# Substitutions in a nanobody against a cyanobacterial EF-hand protein

The target is an EF-hand domain-containing protein from Cyanophyceae, the cyanobacteria, and the sequence used here may be one domain of it. The binder is a nanobody (VHH) of 125 residues.

Target sequence: MATEQELRSLFDKLDRDQDGKVSLNDIFLSPGLSTIILLETSTNTPQELLAQSNLDKNDSITYEELKKVVKKAGNLT

Starting nanobody: EVQLVESGGGLVQAGGSLRLFCAASGFTSEIYVDAWLRQAPGKRREWVAYIYDDGETRYADSVRDRFTISRDNAKNTVSLQMNSLKPEDTAIYFCAAIYYEYDEEYGEWGPIMHWGQGTQVTVSS

Structure prediction before any mutation:
């Protein structure tokens, strides 16, 4: 709940063009955002998460896509 | 070698309190976040509390107002005070740390999270 508000705020700060997309590389280089992602997914590294999600660090995603990746990885089912 | 060792787990009656401790050693980089995760039987591991290097804290909704995370930099320890415990708090509790390190394969600095082997907390009704 409060963490989702923080996740959204951090994503929006990285979305400088306000086109709704941010590269995964920029996301994982952001200390605040990457911390929340690792905690929410219980993963050791961004590389592990990307491999599990079949994504590349140079891909750009929307906030809703990021949320789906985080929920899917954290839900192991 | 990086090590996180949890202690303080045990059996407690519902409504009771317990304090967990985490000792960290072998870290060569500054820790950005210390956290407590938990894993109940048949469930995924989830974070319950974490504390930033500037002292700001965050809590999962399920433990807010009942759990308190603290860090003692002089002793290099992190603790979790758990009050008003419920049977659904039964889990293995893991101490975790997030820090940044250069990844030669990735070619850039990236965050790493490590956690220990865990300590069992069992809350009986």

The site on the target is mostly helical. It includes the stretch from Leu24 to Glu40, the loop from Ser42 to Thr45 and the helix that begins at Pro46, along with charged residues such as Glu6 and Lys57. Numbering runs sequentially along each chain and follows no antibody scheme.

All structures and binding outcomes described here come from computation, not from measurement. Each mutant is made from the best design so far, called the parent sequence, and is compared with it. A substitution is carried forward only if the mutant ranks higher.

## Y106W

Y106W, in the binder's CDR3, is predicted to be harmless but brings no gain. Tyr106 rests against target Gln47, and tryptophan does the same without finding another partner for its larger ring. Elsewhere, binder Tyr100 loses contact with target Pro31. The starting design remains the parent sequence.

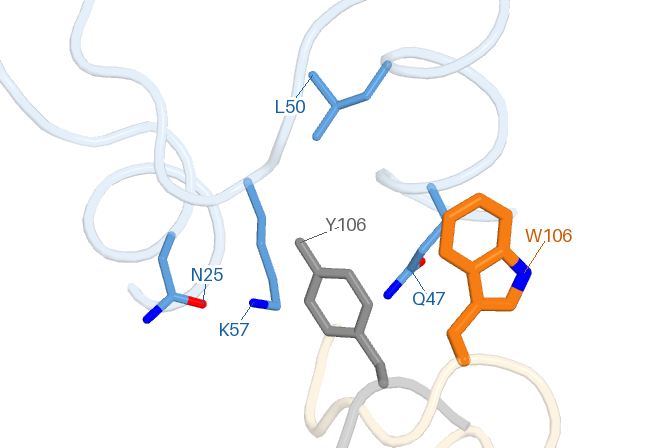
Y106W, with the old side chain in gray, the new one in orange, and target Asn25, Gln47, Leu50 and Lys57 in blue. Each close-up shows one of several predicted models, with close polar atoms joined by dashes; the description keeps to bonds found in a majority of the models.

## V33W

The CDR1 mutant V33W ranks far lower than the parent sequence. Val33 sits against target Thr35, whereas the tryptophan mutant cannot be placed reliably on the target. A likely reason is that a space suited to a small branched side chain cannot take an indole ring.

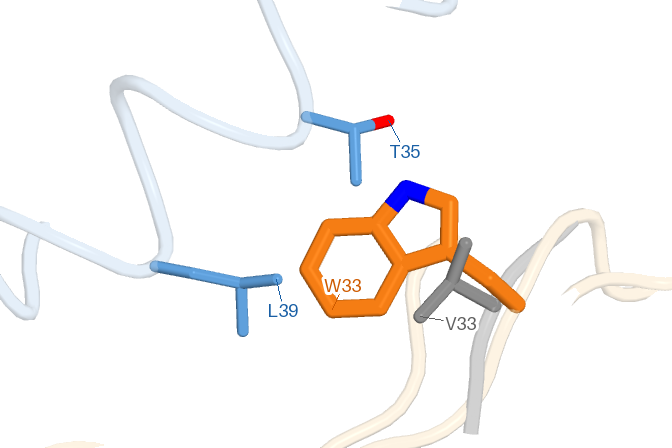
V33W laid onto the parent's pose, with target Thr35 and Leu39.

## P111L

With P111L in CDR3, the nanobody is predicted to bind more tightly. Pro111 touches target Ser34, Leu38 and Pro46, while leucine keeps Ser34 and trades the others for Pro31. Neighboring contacts shift too: binder Ile98 gains target Leu38, binder Ile112 gains target Thr45, and binder Tyr100 gives up its contact with Pro31 and its hydrogen bond to Ser34.

Proline restricts the backbone, so replacing it with a flexible hydrophobic residue may let the loop settle better. P111L joins the parent sequence.

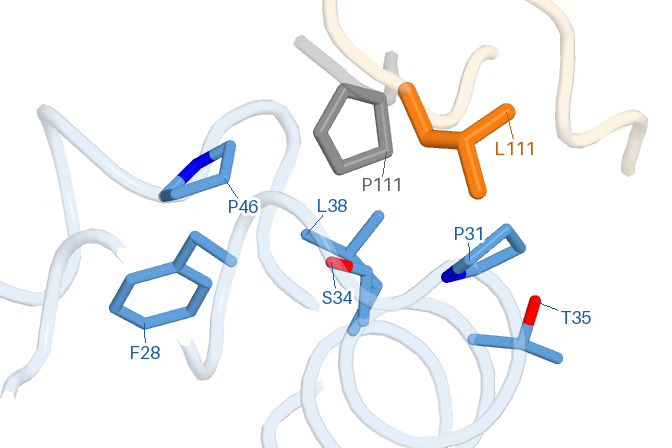
P111L among target Phe28, Pro31, Ser34, Thr35, Leu38 and Pro46.

## M113H

M113H is predicted to be very harmful. Met113, in CDR3, lies against target Leu38, Leu39 and Ser42, while its backbone hydrogen-bonds to target Asn44. With histidine, no dependable pose emerges. A rigid, polar ring probably fits the leucines poorly and may unsettle the backbone pairing as well.

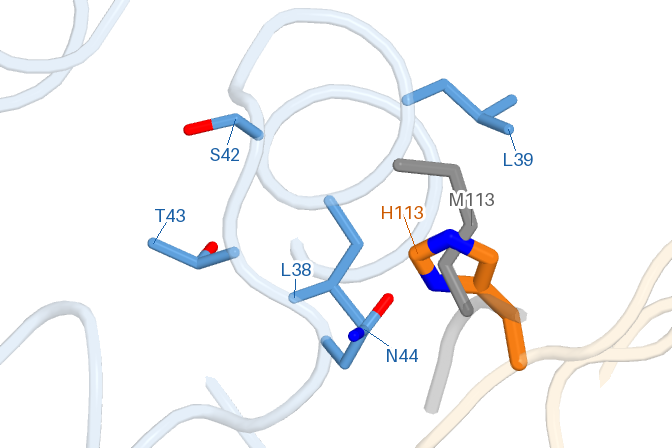
M113H with target Leu38, Leu39, Ser42, Thr43 and Asn44.

## W109Y

The ranking is about the same after W109Y, so the parent sequence keeps tryptophan. Trp109 has no consistent partner on the target, and tyrosine only grazes target Leu29. Binder Arg44 loses contact with target Asn75 at no evident cost. Even within CDR3, a side chain can apparently contribute little to the interface.

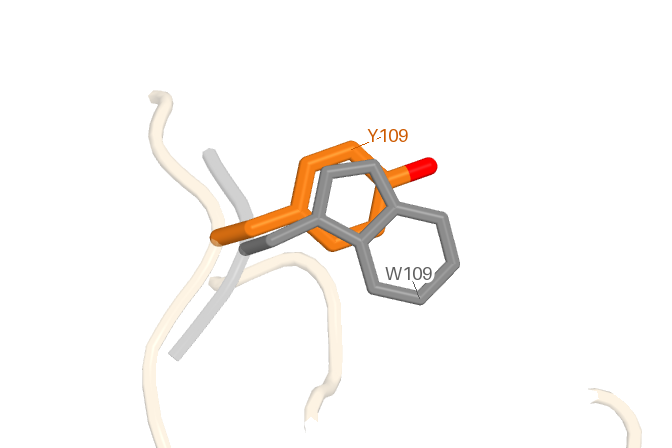
W109Y, with no target residue close enough to be drawn.

## Y32E

Y32E, in CDR1, is predicted to bind more weakly. The ring of Tyr32 lies against target Pro31, and glutamate makes no lasting contact in its place. Aromatic faces often pair well with proline rings, an interaction that a charged carboxylate is unlikely to replace.

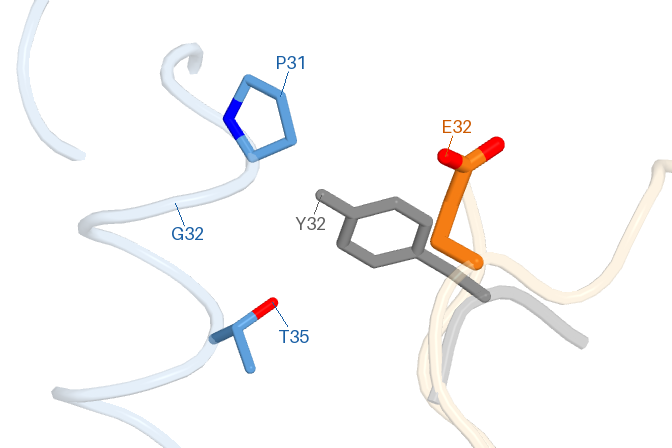
Y32E beside target Pro31, Gly32 and Thr35.

## A35F

A35F ranks far lower. Binder Ala35, in CDR1, only just reaches target Leu39, and the phenylalanine mutant has no well-defined position on the target. A light contact does not necessarily mean there is room to fill: the ring may crowd Leu39 or the nanobody's own neighboring side chains.

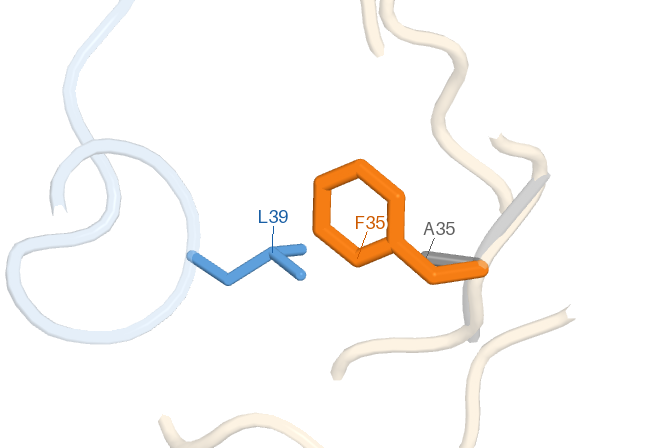
A35F laid onto the parent's pose, with target Leu39.

## I98H

The CDR3 substitution I98H is predicted to be very harmful. In the parent sequence, Ile98 nestles against target Thr35, Leu38 and Leu39, a largely nonpolar helical surface. The histidine mutant yields no trustworthy complex, perhaps because its polar ring matches neither the shape nor the chemistry of that patch.

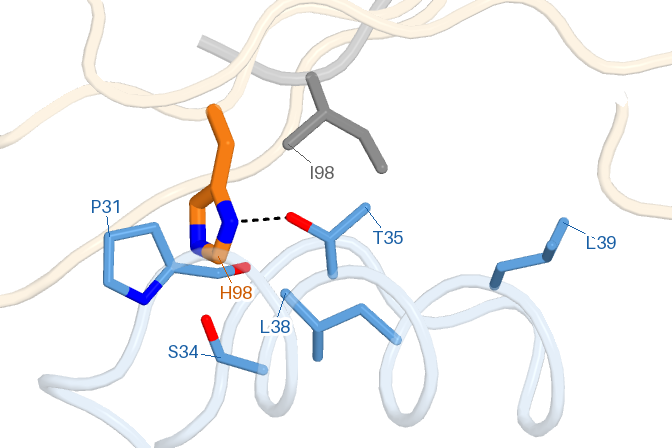
I98H with target Pro31, Ser34, Thr35, Leu38 and Leu39.

## R58A

With R58A in CDR2, the design ranks lower. Arg58 forms a salt bridge with target Glu6, while the short, uncharged alanine has no stable contact with the target. No other contacts change, which suggests that the charge pair itself is useful.

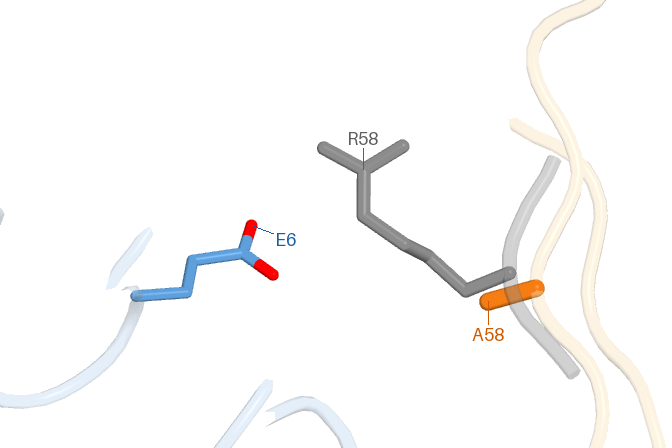
R58A opposite target Glu6.

## I98Y

The I98Y mutant is predicted to bind much more weakly. Isoleucine's fit against target Thr35, Leu38 and Leu39 gives way to an uncertain pose. Tyrosine offers more nonpolar surface than histidine does, but both are flat rings with polar groups, and this position seems to prefer an aliphatic side chain.

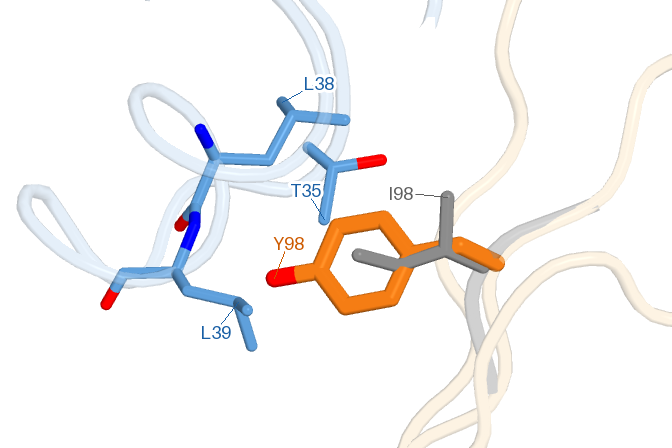
I98Y laid onto the parent's pose, with target Thr35, Leu38 and Leu39.

## Y32I

Y32I ranks lower than the parent sequence. Isoleucine merely brushes target Pro31, where tyrosine makes full contact, and binder Arg44 loses target Asn75. Because isoleucine is uncharged, the earlier result with glutamate is probably not just a matter of charge.

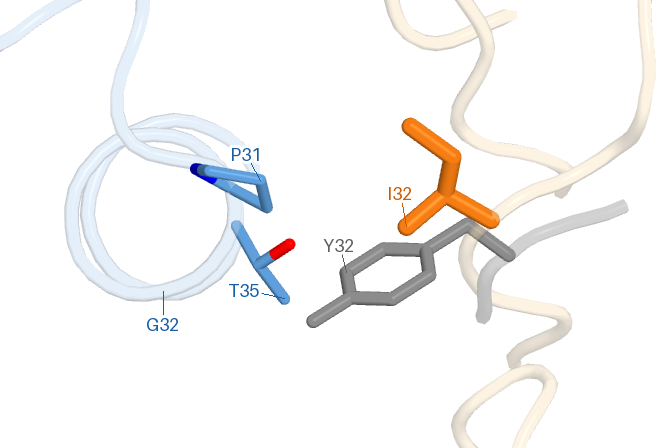
Y32I near target Pro31, Gly32 and Thr35.

## Y32M

Y32M is predicted to be harmful. Despite its length and flexibility, methionine does not hold the contact with target Pro31, and binder Arg44 again loses target Asn75. Charged, branched and flexible replacements all fall short, which points to the tyrosine ring as the useful feature.

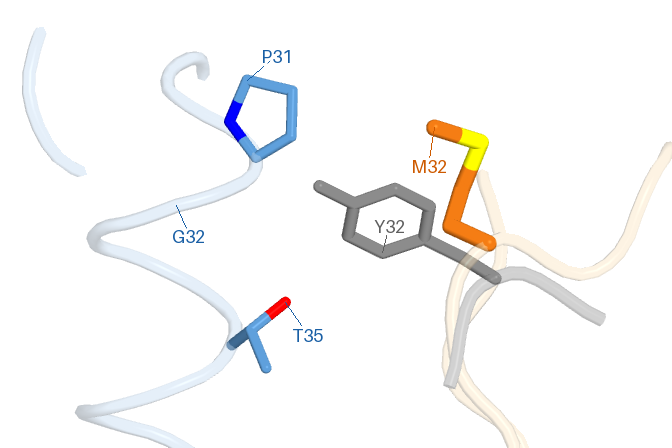
Y32M with target Pro31, Gly32 and Thr35.

## Y106W in the P111L background

Made in a parent sequence that carries P111L, Y106W is predicted to bind more tightly. Tyr106 touches only target Gln47, but tryptophan now spreads across target Phe28, Gln47, Leu50 and Lys57, and its backbone hydrogen-bonds to Lys57. Binder Arg44 gains a hydrogen bond to the backbone of target Glu40 and loses Asn75, while binder Ile98 loses target Leu38.

The same substitution is neutral in the starting design, and P111L is the only difference between the two backgrounds. Leu111 plausibly lets the loop present the indole to a broader surface. The parent sequence now carries Y106W/P111L.

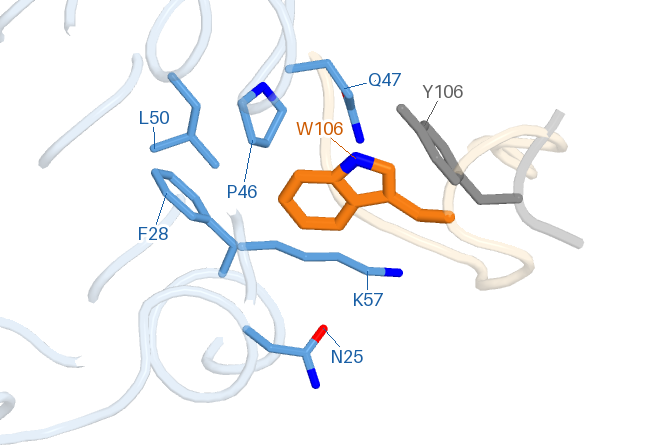
Y106W in the P111L background, with target Asn25, Phe28, Pro46, Gln47, Leu50 and Lys57.

## D103T

D103T, in CDR3, is predicted to be neutral and is not carried forward. Asp103 both touches and hydrogen-bonds to target Gln47, which threonine scarcely reaches. Meanwhile, the backbone of binder Glu105 gains a hydrogen bond to target Lys57. Either this offsets the loss, or the bond to Gln47 is worth little.

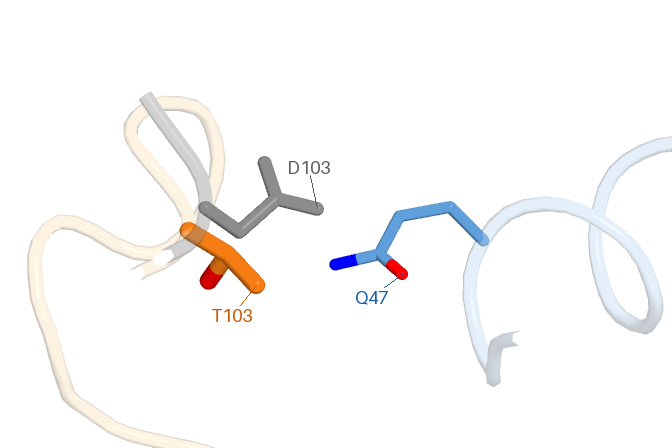
D103T beside target Gln47.

## I98T

I98T ranks far lower. Ile98 now contacts target Thr35 and Leu39, and with threonine the complex is no longer modelled with confidence. Threonine is branched like isoleucine but smaller and polar, so excess bulk cannot explain every loss here. Taken together, histidine, tyrosine and threonine suggest a need for both isoleucine's shape and its fully nonpolar character.

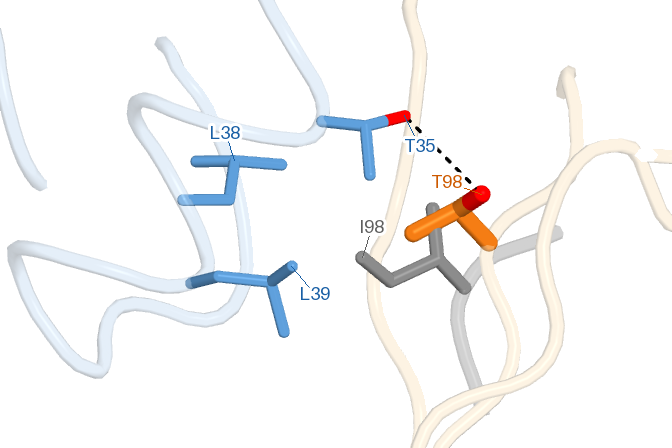
I98T facing target Thr35, Leu38 and Leu39.

## G110L

The CDR3 substitution G110L is predicted to be helpful. Gly110 has no side chain and no regular contact with the target, whereas leucine reaches target Pro46. The gain comes even though binder Val33 loses target Thr35 and binder Arg44 loses target Gly74. Added nonpolar contact may be responsible, and replacing glycine may also make the loop less floppy. The parent sequence becomes Y106W/G110L/P111L.

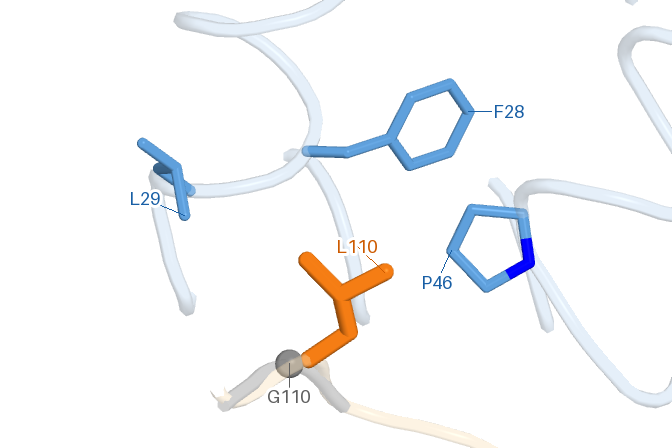
G110L with target Phe28, Leu29 and Pro46.

## Y50E

With Y50E in CDR2, the nanobody is predicted to bind more weakly. Both tyrosine and glutamate touch target Leu39. Elsewhere, binder Arg45 comes to rest against target Ser42 and hydrogen-bonds to it through its backbone instead of its side chain. These contacts do not explain the drop, but placing a negative charge against a leucine probably carries a cost in lost hydration.

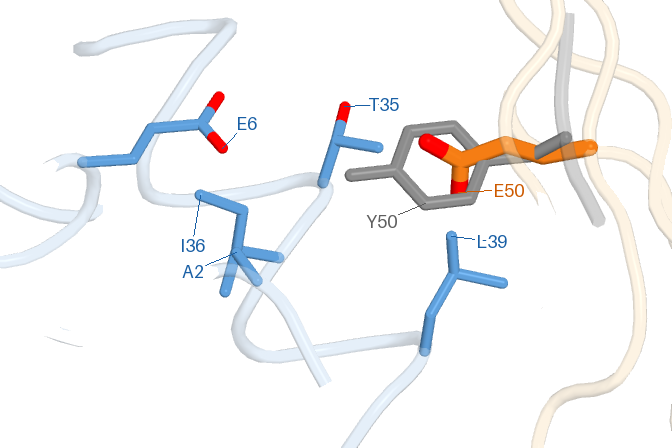
Y50E with target Ala2, Glu6, Thr35, Ile36 and Leu39.

## D103S

D103S ranks about level with the parent sequence, which stays as it is. Serine keeps aspartate's hydrogen bond to target Gln47, so that bond does not seem to need a charge. Binder Leu110 loses target Pro46 without a clear penalty, a hint that this contact may not be the whole benefit of G110L.

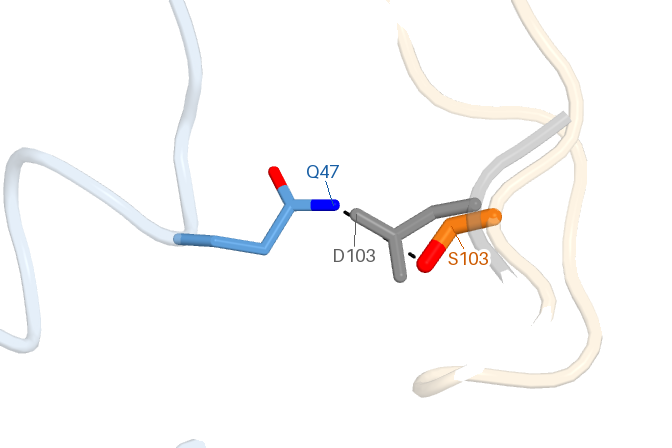
D103S next to target Gln47.

## D103T in the Y106W/G110L/P111L background

In this background, D103T is again predicted to be harmless, with no gain to carry forward. Threonine lies against target Gln47 in place of aspartate's hydrogen bond, and binder Trp106 loses its own contact with Gln47. Position 103 appears to accept small polar residues whether or not they make the bond.

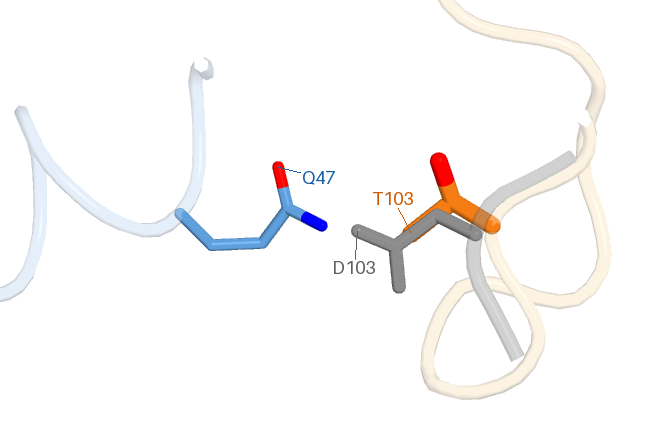
D103T in the Y106W/G110L/P111L background, with target Gln47.

## The resulting design: Y106W/G110L/P111L

The best design overall carries Y106W/G110L/P111L, all in CDR3. It ranks far higher than the starting nanobody, and its interface is predicted with confidence.

Final sequence: EVQLVESGGGLVQAGGSLRLFCAASGFTSEIYVDAWLRQAPGKRREWVAYIYDDGETRYADSVRDRFTISRDNAKNTVSLQMNSLKPEDTAIYFCAAIYYEYDEEWGEWLLIMHWGQGTQVTVSS

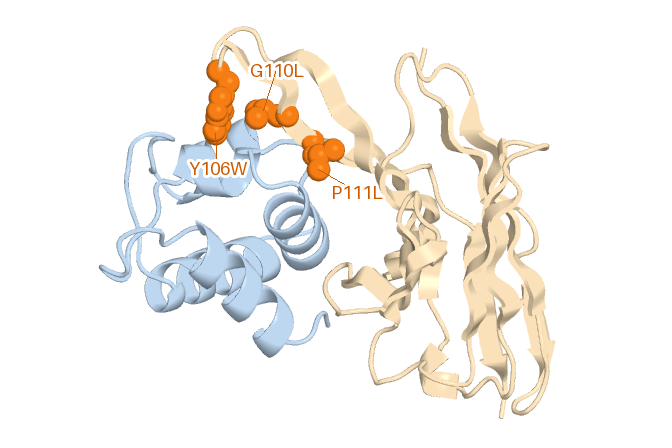
The whole final complex, with the target in pale blue, the binder in pale orange and the side chains of Y106W/G110L/P111L as orange spheres.

## What this target wants from a binder

The predictions favor a closely fitted, nonpolar center over target Thr35, Leu38 and Leu39. On the binder, this means isoleucine at 98, methionine at 113, tyrosine rather than glutamate at 50, and small residues at 33 and 35. Around that center, they favor an aromatic ring at binder position 32 against target Pro31, and an arginine at 58 to pair with target Glu6. The binder's framework residues Arg44, Arg45, Trp47 and Trp115 also contact the target between Leu39 and Thr43, though no mutant tests their importance.

The predicted gains come from hydrophobic side chains in CDR3. Leu111 meets target Pro31 and Ser34, and Leu110 meets target Pro46. In the final model, Trp106 covers target Phe28, Pro46, Gln47, Leu50 and Lys57 and hydrogen-bonds to Asn25. It helps only once Leu111 is present, so a neutral substitution can deserve another look after its loop changes. Binder positions 103 and 109 tolerate the similar residues tried there but gain nothing from them.

The predictions argue most strongly against large aromatic residues at binder positions 33 and 35, polar or ring-shaped side chains at 98, and histidine at 113. They also disfavor a negative charge at 50 and the loss of either the Tyr32 ring or the Arg58 salt bridge.